# Tuning a minibinder against a green plant TPM domain

The target is a TPM domain-containing protein from green plants, and the sequence used here may be just one domain of it.

Target sequence: MLTSAAAAVLSVSMLAGGVSPAEARPAGVNRPELLPKRFARVIDVAGFLSEGQEKRLEKDLERLEDDTGYKLRVLAQNYPETPGLAVRDFWKVDDRSIVFVADPSLGGNILNFNVGAEVDLNVPKSFWSRLSGKYGNKFFWQEKGEDASIEAAVIAIDTCLREPPGPRACANIQ

The starting binder was a 74-residue minibinder: MSKTLKAKLEALPNDFDPDMEFFALTFFDEDGKRPFSWIMAEGVLEPVLEWYVGDDEYEYEIDEDGNVEIRIIN

The site centered on a target strand running from N112 to V115, which paired with the binder's third strand. On one side, a helical stretch of the target from K125 to K134 met the binder's second strand and the loop before it. On the other, target loops carrying R25, Y79 and L106 met the binder's helix and the residues around it.

Every structure and every effect on binding here was computed, and none was measured. A script chose the mutations, all in the binder, and each trial was built on and compared with the best design so far, the incumbent.

## Trial 1: E21->T, R34->Q

Binder E21 had no stable contact, while R34 formed a salt bridge with target D95. The variant was predicted to bind on par with the incumbent, which stayed. T21 found no partner, and Q34 still touched D95 without the charge pairing, suggesting that this salt bridge contributed little.

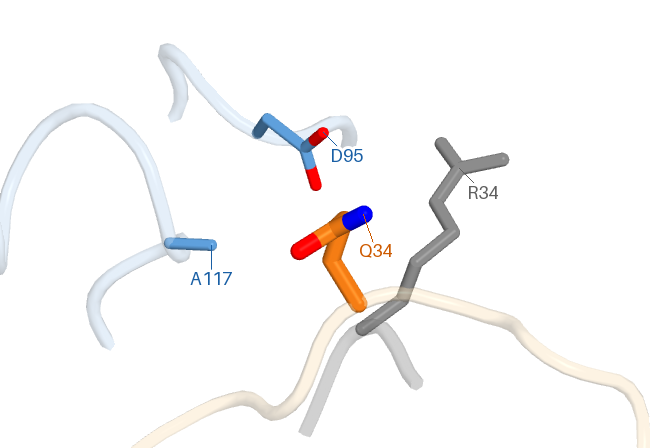
R34->Q near target D95 and A117, with the old side chain in gray, the new one in orange and target residues in blue. The close-ups each come from a single predicted structure, whose polar contacts are dashed; the discussion ignores those that don't recur across predictions.

## Trial 2: D17->L, V44->A, E64->V

Binder D17 lay against target G133 and V44 against L106, while E64 had no lasting partner. Given these mutations, the variant was expected to equal the incumbent, and it was not kept. L17 moved to target N137, and the smaller A44 still reached L106. Binder W51 traded target V101 for L85, so gains and losses may have canceled.

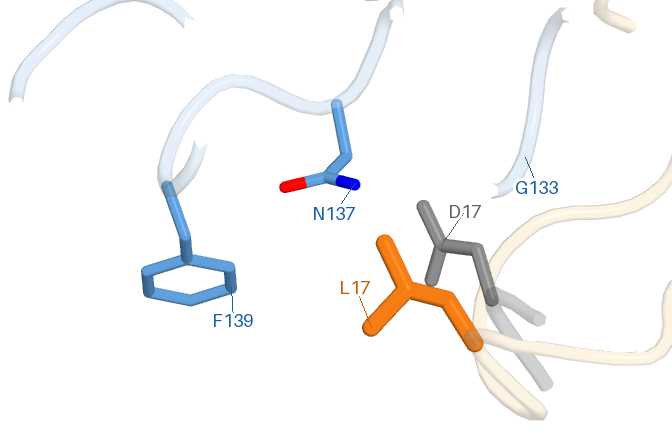
D17->L beside target G133, N137 and F139.

## Trial 3: S37->T, P47->V, Y52->Q

Binder S37 hydrogen-bonded to target N114, V115 and D120. In the helix, P47 touched target Y79 and L106, and Y52 grazed L85 and R88. Predicted affinity improved, making this the new incumbent.

The binder shifted, with T37 keeping the V115 and D120 bonds and V47 keeping proline's partners. Binder G54 gained a backbone bond to target N30. Threonine suits strands while preserving serine's hydroxyl, which may have helped, but no mutation was tested alone.

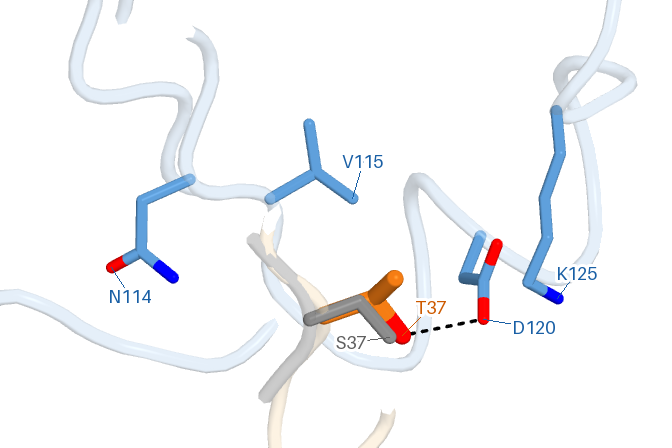
S37->T among target N114, V115, D120 and K125.

## Trial 4: P35->L, E61->R

Binder P35 made a backbone hydrogen bond with target A117, and E61 had no regular contact. The model suggested a tighter binder, so both mutations were carried forward. L35 kept the bond as the binder resettled, and R61 found no partner. Leucine may fit a strand more comfortably than proline, but the contacts do not explain the gain.

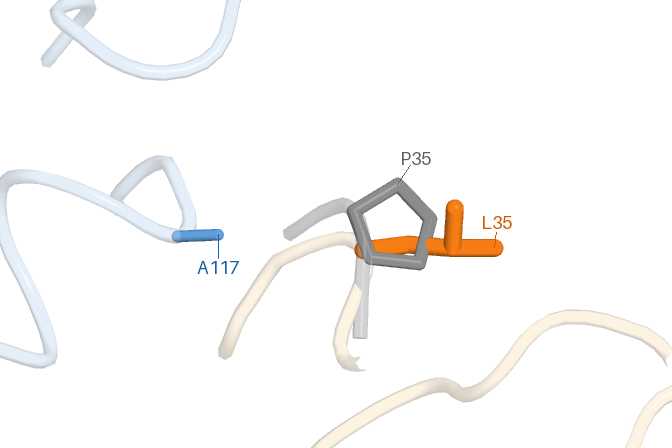
P35->L next to target A117.

## Trial 5: F16->D, T26->I, D56->A

Binder F16 rested on target R130, G133 and K134, T26 skimmed D120 and K125, and the backbone of D56 bonded to R25. The variant was expected to match the incumbent, which remained. D16 retained only K134, while I26 settled against K125, possibly compensating. A56 kept the R25 bond, as a backbone interaction needs no particular side chain.

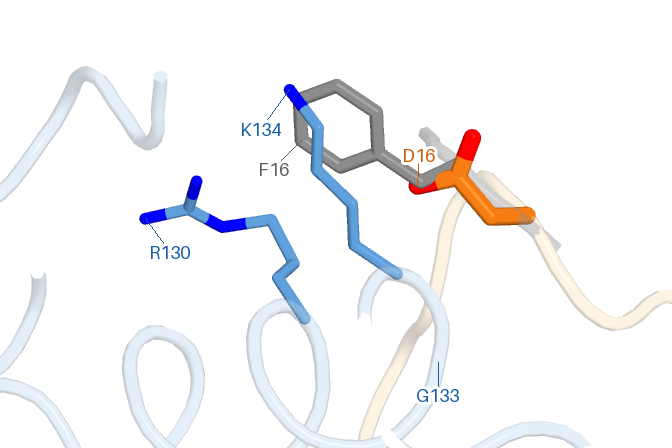
F16->D facing target R130, G133 and K134.

## Trial 6: P13->L, D15->M, Y58->F

Binder P13 touched target S126 and made a backbone bond to S129. D15 formed a salt bridge with R130, and Y58 brushed R25. Predicted affinity declined, and the variant was dropped.

None of the new residues held a contact, and binder L12 also lost target K125 and S129. The loop seems to have come away from the target helix, plausibly for want of proline's rigidity, aspartate's charge or both.

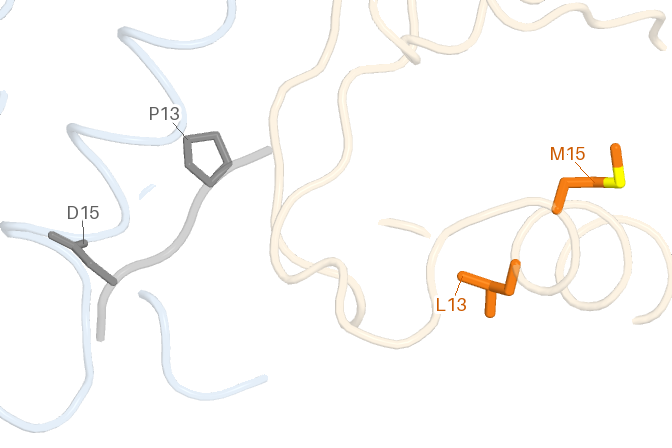
P13->L and D15->M, with the old binder laid onto the new pose and no target residue close enough to draw.

## Trial 7: F22->I, R34->K, N74->D

Binder F22 nestled against target N109, S129, S132 and G133. R34 now formed a salt bridge with D120, close to the like-charged K125, and N74 had no stable partner. Modelled binding was on par with the incumbent, so nothing was adopted.

K34 preserved the salt bridge. I22 held only S129 and S132, but binder M20 picked up N109, perhaps covering for the smaller hydrophobic side chain.

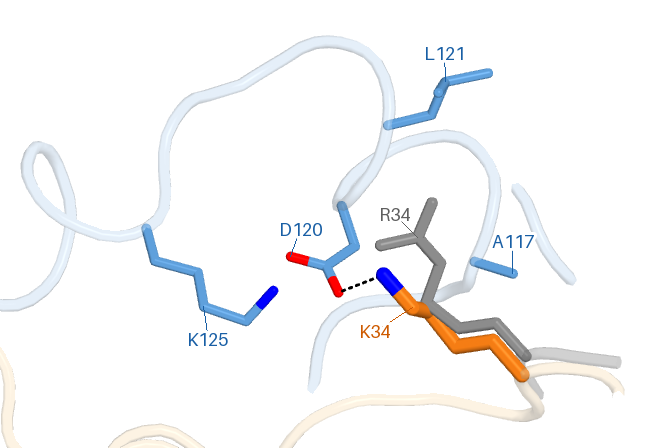
R34->K among target A117, D120, L121 and K125.

## Trial 8: M20->Q, R34->Y, E57->F

Binder M20 lightly touched target G107, R34 paired with D120, and E57 had no persistent contact. This variant was expected to bind about as well as the incumbent, which held its place.

Q20 hydrogen-bonded to target G107 and N109, Y34 lay across G116, A117 and D120, and F57 grazed R25. These additions may have offset losing both the salt bridge and binder T37's bond to D120.

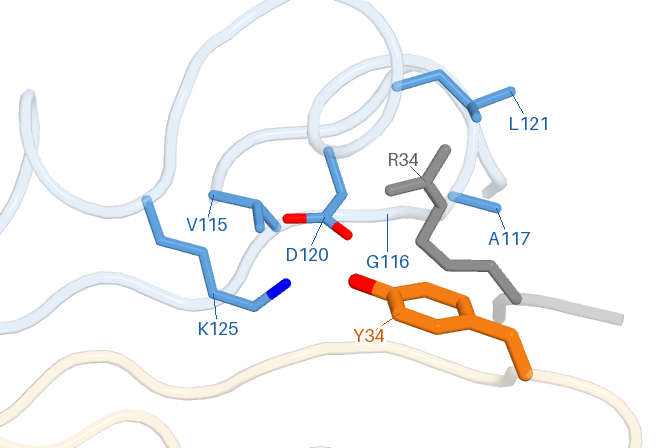
R34->Y near target G116, A117, D120 and K125.

## Trial 9: F22->W, L35->F, E57->D

Binder F22 sat against the target helix and N109, L35 made its backbone bond with A117, and E57 lacked a partner. Predicted affinity fell sharply, and the incumbent stood.

W22 kept most of phenylalanine's neighbors but lost G133. F35 lost the A117 bond, and D57 only skimmed R25. Either larger ring may have fitted poorly, though these modest contact changes hardly explain so large a drop.

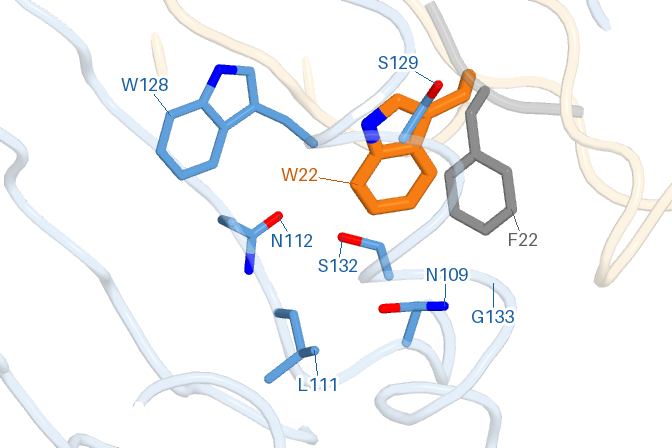
F22->W near target N109, S129, S132 and G133.

## Trial 10: E10->A, A24->E, I39->G, E50->I

Binder E10 and A24 both touched target K125. I39 paired its backbone with F113 and set its side chain against V115 and W128, while E50 touched R25 and hydrogen-bonded to Y79. The variant was predicted to be far looser and was discarded.

No reliable binding position emerged, so new contacts could not be read. I39->G is a natural suspect, since glycine removes hydrophobic packing and destabilizes strands, but the other mutations may share the blame.

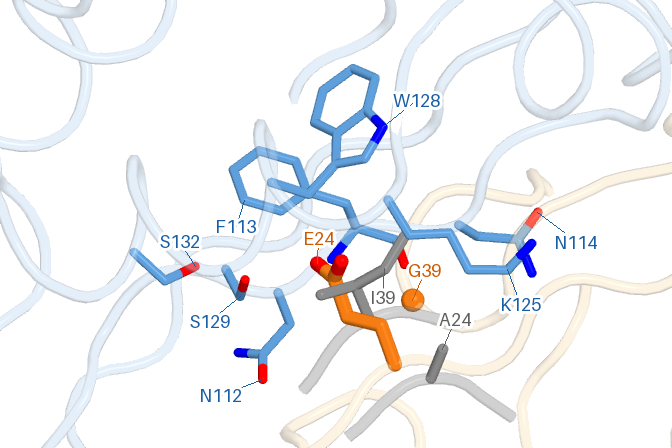
I39->G and A24->E, with the variant laid onto the earlier design's pose near target F113, K125 and W128.

## Trial 11: F16->Q, L35->H, F36->W

Binder F16 contacted target R130, G133 and K134, L35 bonded to A117, and F36 leaned on R88. Given these mutations, the variant was expected to fall short of the incumbent, and it was set aside.

Q16 kept the same neighbors and W36 added N114, but H35, like F35, lost the A117 bond. Extra bulk at this end of the strand may have disturbed its pairing.

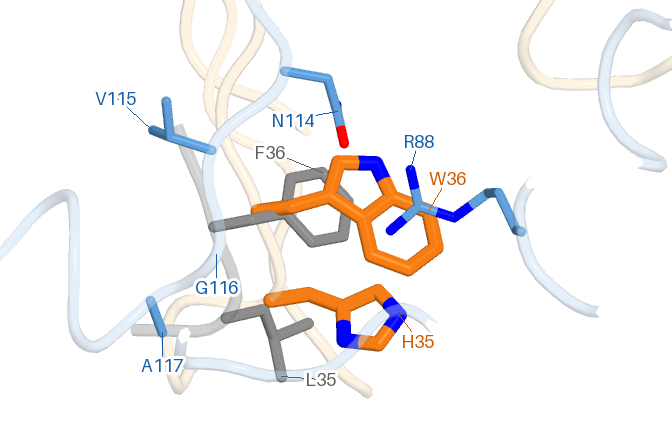
F36->W and L35->H beside target R88, N114 and A117.

## Trial 12: D17->S, A24->W, F36->W, M40->A

Binder D17 touched target G133, A24 touched K125 and F36 touched R88, while M40 just reached N112. Predicted affinity dropped steeply, leaving the incumbent in place.

S17 bonded to the G133 backbone, and the other new residues kept their predecessors' partners. However, binder E10 and P13 lost their hold on the target helix. Tryptophan in place of the small A24 may have wedged the surfaces apart, though W36 is also a suspect.

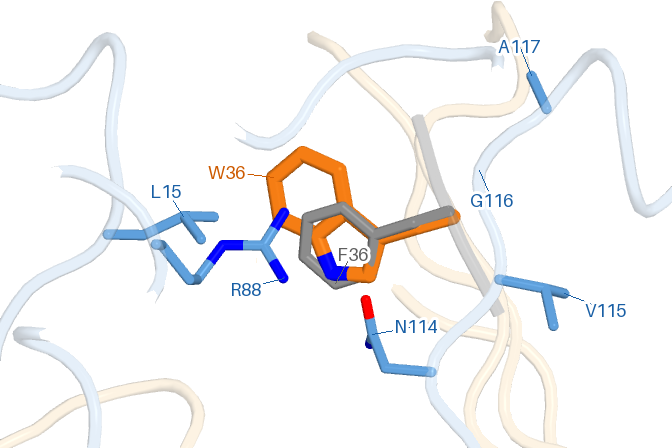
F36->W near target R88, N114, V115 and A117.

## Trial 13: F22->R, E57->L

Binder F22 lay against target N109, S129, S132 and G133, and E57 had no fixed partner. The model pointed to a looser binder, which was not kept.

R22 bonded to the backbone of target L111 and L57 reached target A22, but binder E10 and P13 again slipped off the helix. A charged group is costly to bury, so arginine probably suited this spot less well than phenylalanine or isoleucine.

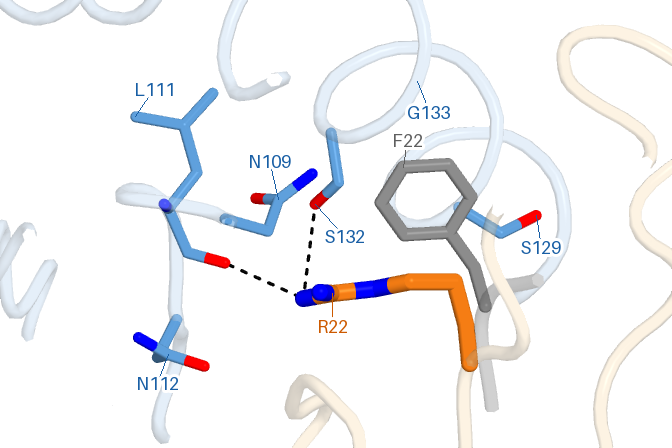
F22->R near target L111, S129 and S132.

## Trial 14: F36->I, E59->D

Binder F36 rested against target R88, and E59 made no lasting contact. The variant was expected to bind less well than the incumbent and was dropped.

As the binder moved, I36 exchanged R88 for N114, while D59 remained without a partner. That points tentatively to position 36, where isoleucine gave up the aromatic contact with arginine and offered N114 no side-chain hydrogen bond in return.

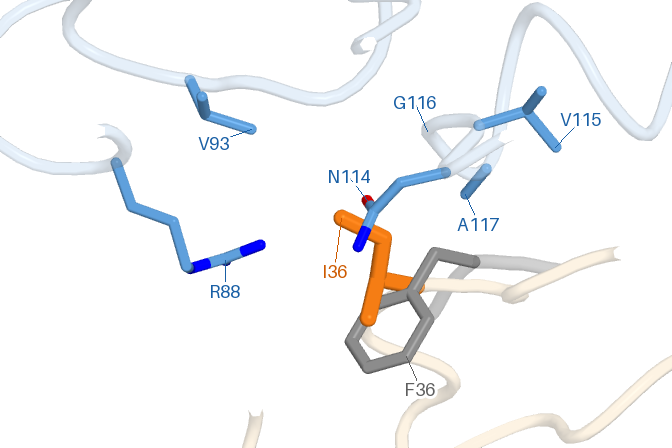
F36->I near target R88, N114 and V115.

## Trial 15: A41->S, D55->S

Binder A41 lightly touched target N109 and N112, as D55 did R25, V29 and N30. Predicted affinity showed no real departure from the incumbent, which stayed. S41 kept the same faint contacts and S55 had none, suggesting that neither original side chain contributed much in this design.

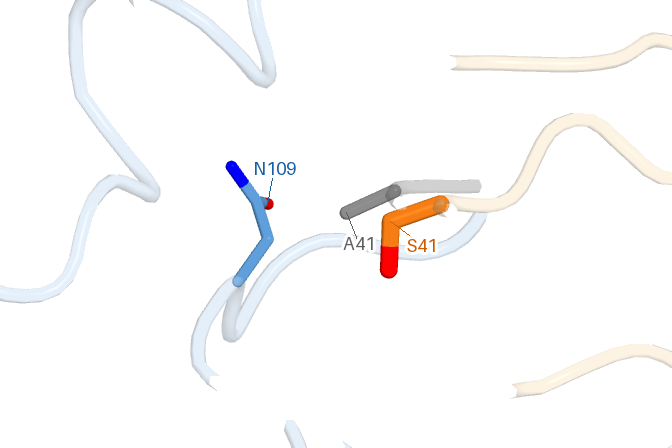
A41->S beside target N109.

## Trial 16: F22->P, L35->Y, I72->L

Binder F22 sat between target N109 and the helix, L35 bonded to A117, and I72 had no stable contact. The variant was predicted to be looser and was passed over.

P22 kept only S129, and proline lacks the backbone NH that strands use for pairing. Y35 lost the A117 bond, as the other rings at that position had. Either change could account for the decline.

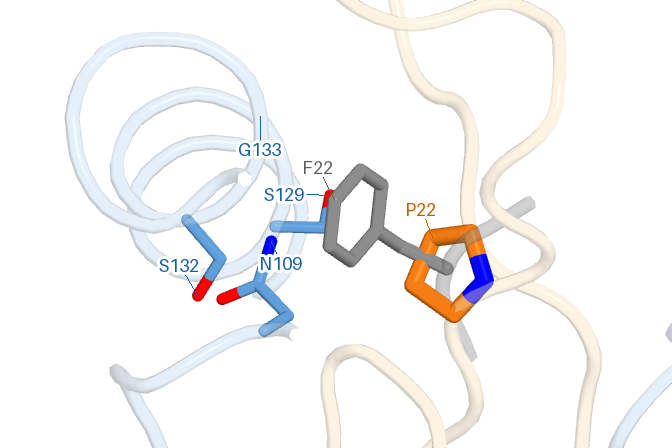
F22->P near target N109, S129, S132 and G133.

## Trial 17: F36->T, M40->F, V44->I, Y58->F

Binder F36 touched target R88 and V44 touched L106, while M40 and Y58 only grazed N112 and R25, respectively. Given these mutations, the variant was expected to surpass the incumbent, and it took over.

T36 hydrogen-bonded to target N114 and the V115 backbone, and neighboring T37 regained its backbone bond to N114. I44 stayed on L106, now joined by binder W51, while F58 settled against R25 and F40 remained marginal. Threonine resembles isoleucine in shape but carries a hydroxyl, so the contrast with trial 14 suggests polar bonding mattered, although the credit cannot be separated.

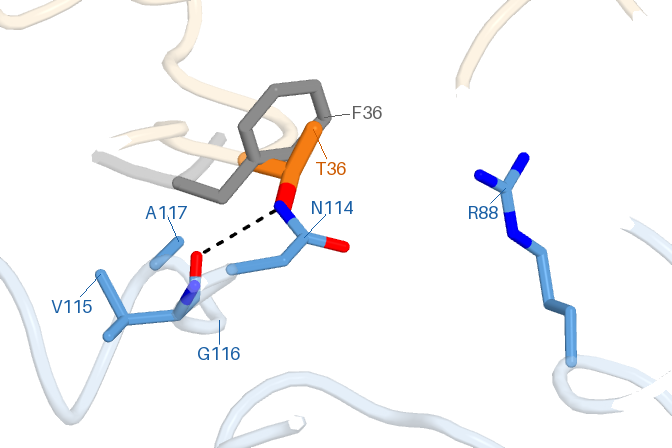
F36->T near target R88, N114 and V115.

## What this target wants

The overall best came from trial 17 and also carried the mutations of trials 3 and 4. It was predicted to bind far better than the start, with a confidently modelled interface.

Final sequence: MSKTLKAKLEALPNDFDPDMEFFALTFFDEDGKRLTTWIFAEGILEVVLEWQVGDDEFEYRIDEDGNVEIRIIN

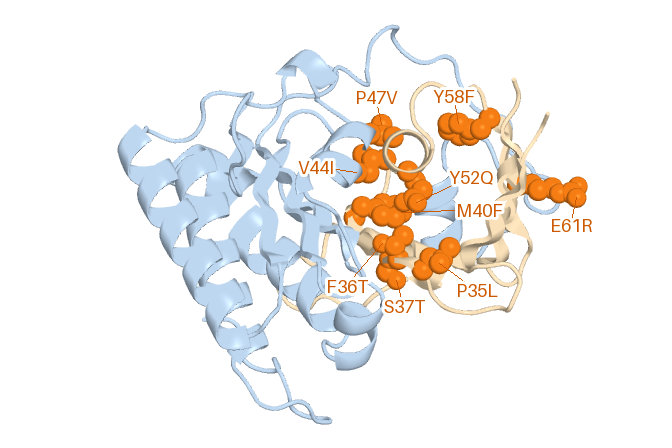
The final complex, with the target in pale blue, the binder in pale orange and side chains that differ from the start as orange spheres.

The predictions favor a well-paired central strand. That means small hydroxyl-bearing residues at binder positions 36 and 37 for target N114, V115 and D120, followed by hydrophobic W38 against V101 and F113, and I39 against V115 and W128.

Along the target helix, they favor keeping binder P13, the acidic D15 opposite R130, a moderately sized hydrophobic residue at 22 and a small one at 24. On the other flank, the best design covered target L106 with hydrophobic I44, V47 and W51, while its E50 paired with target R25 and Y79. Binder positions 17, 34 and 55 appeared more forgiving.

The predictions argue against aromatic rings at binder position 35, tryptophan or isoleucine at 36, tryptophan, arginine or proline at 22, tryptophan at 24 and glycine at 39. Each came with other mutations, so these are cautions inferred from combinations.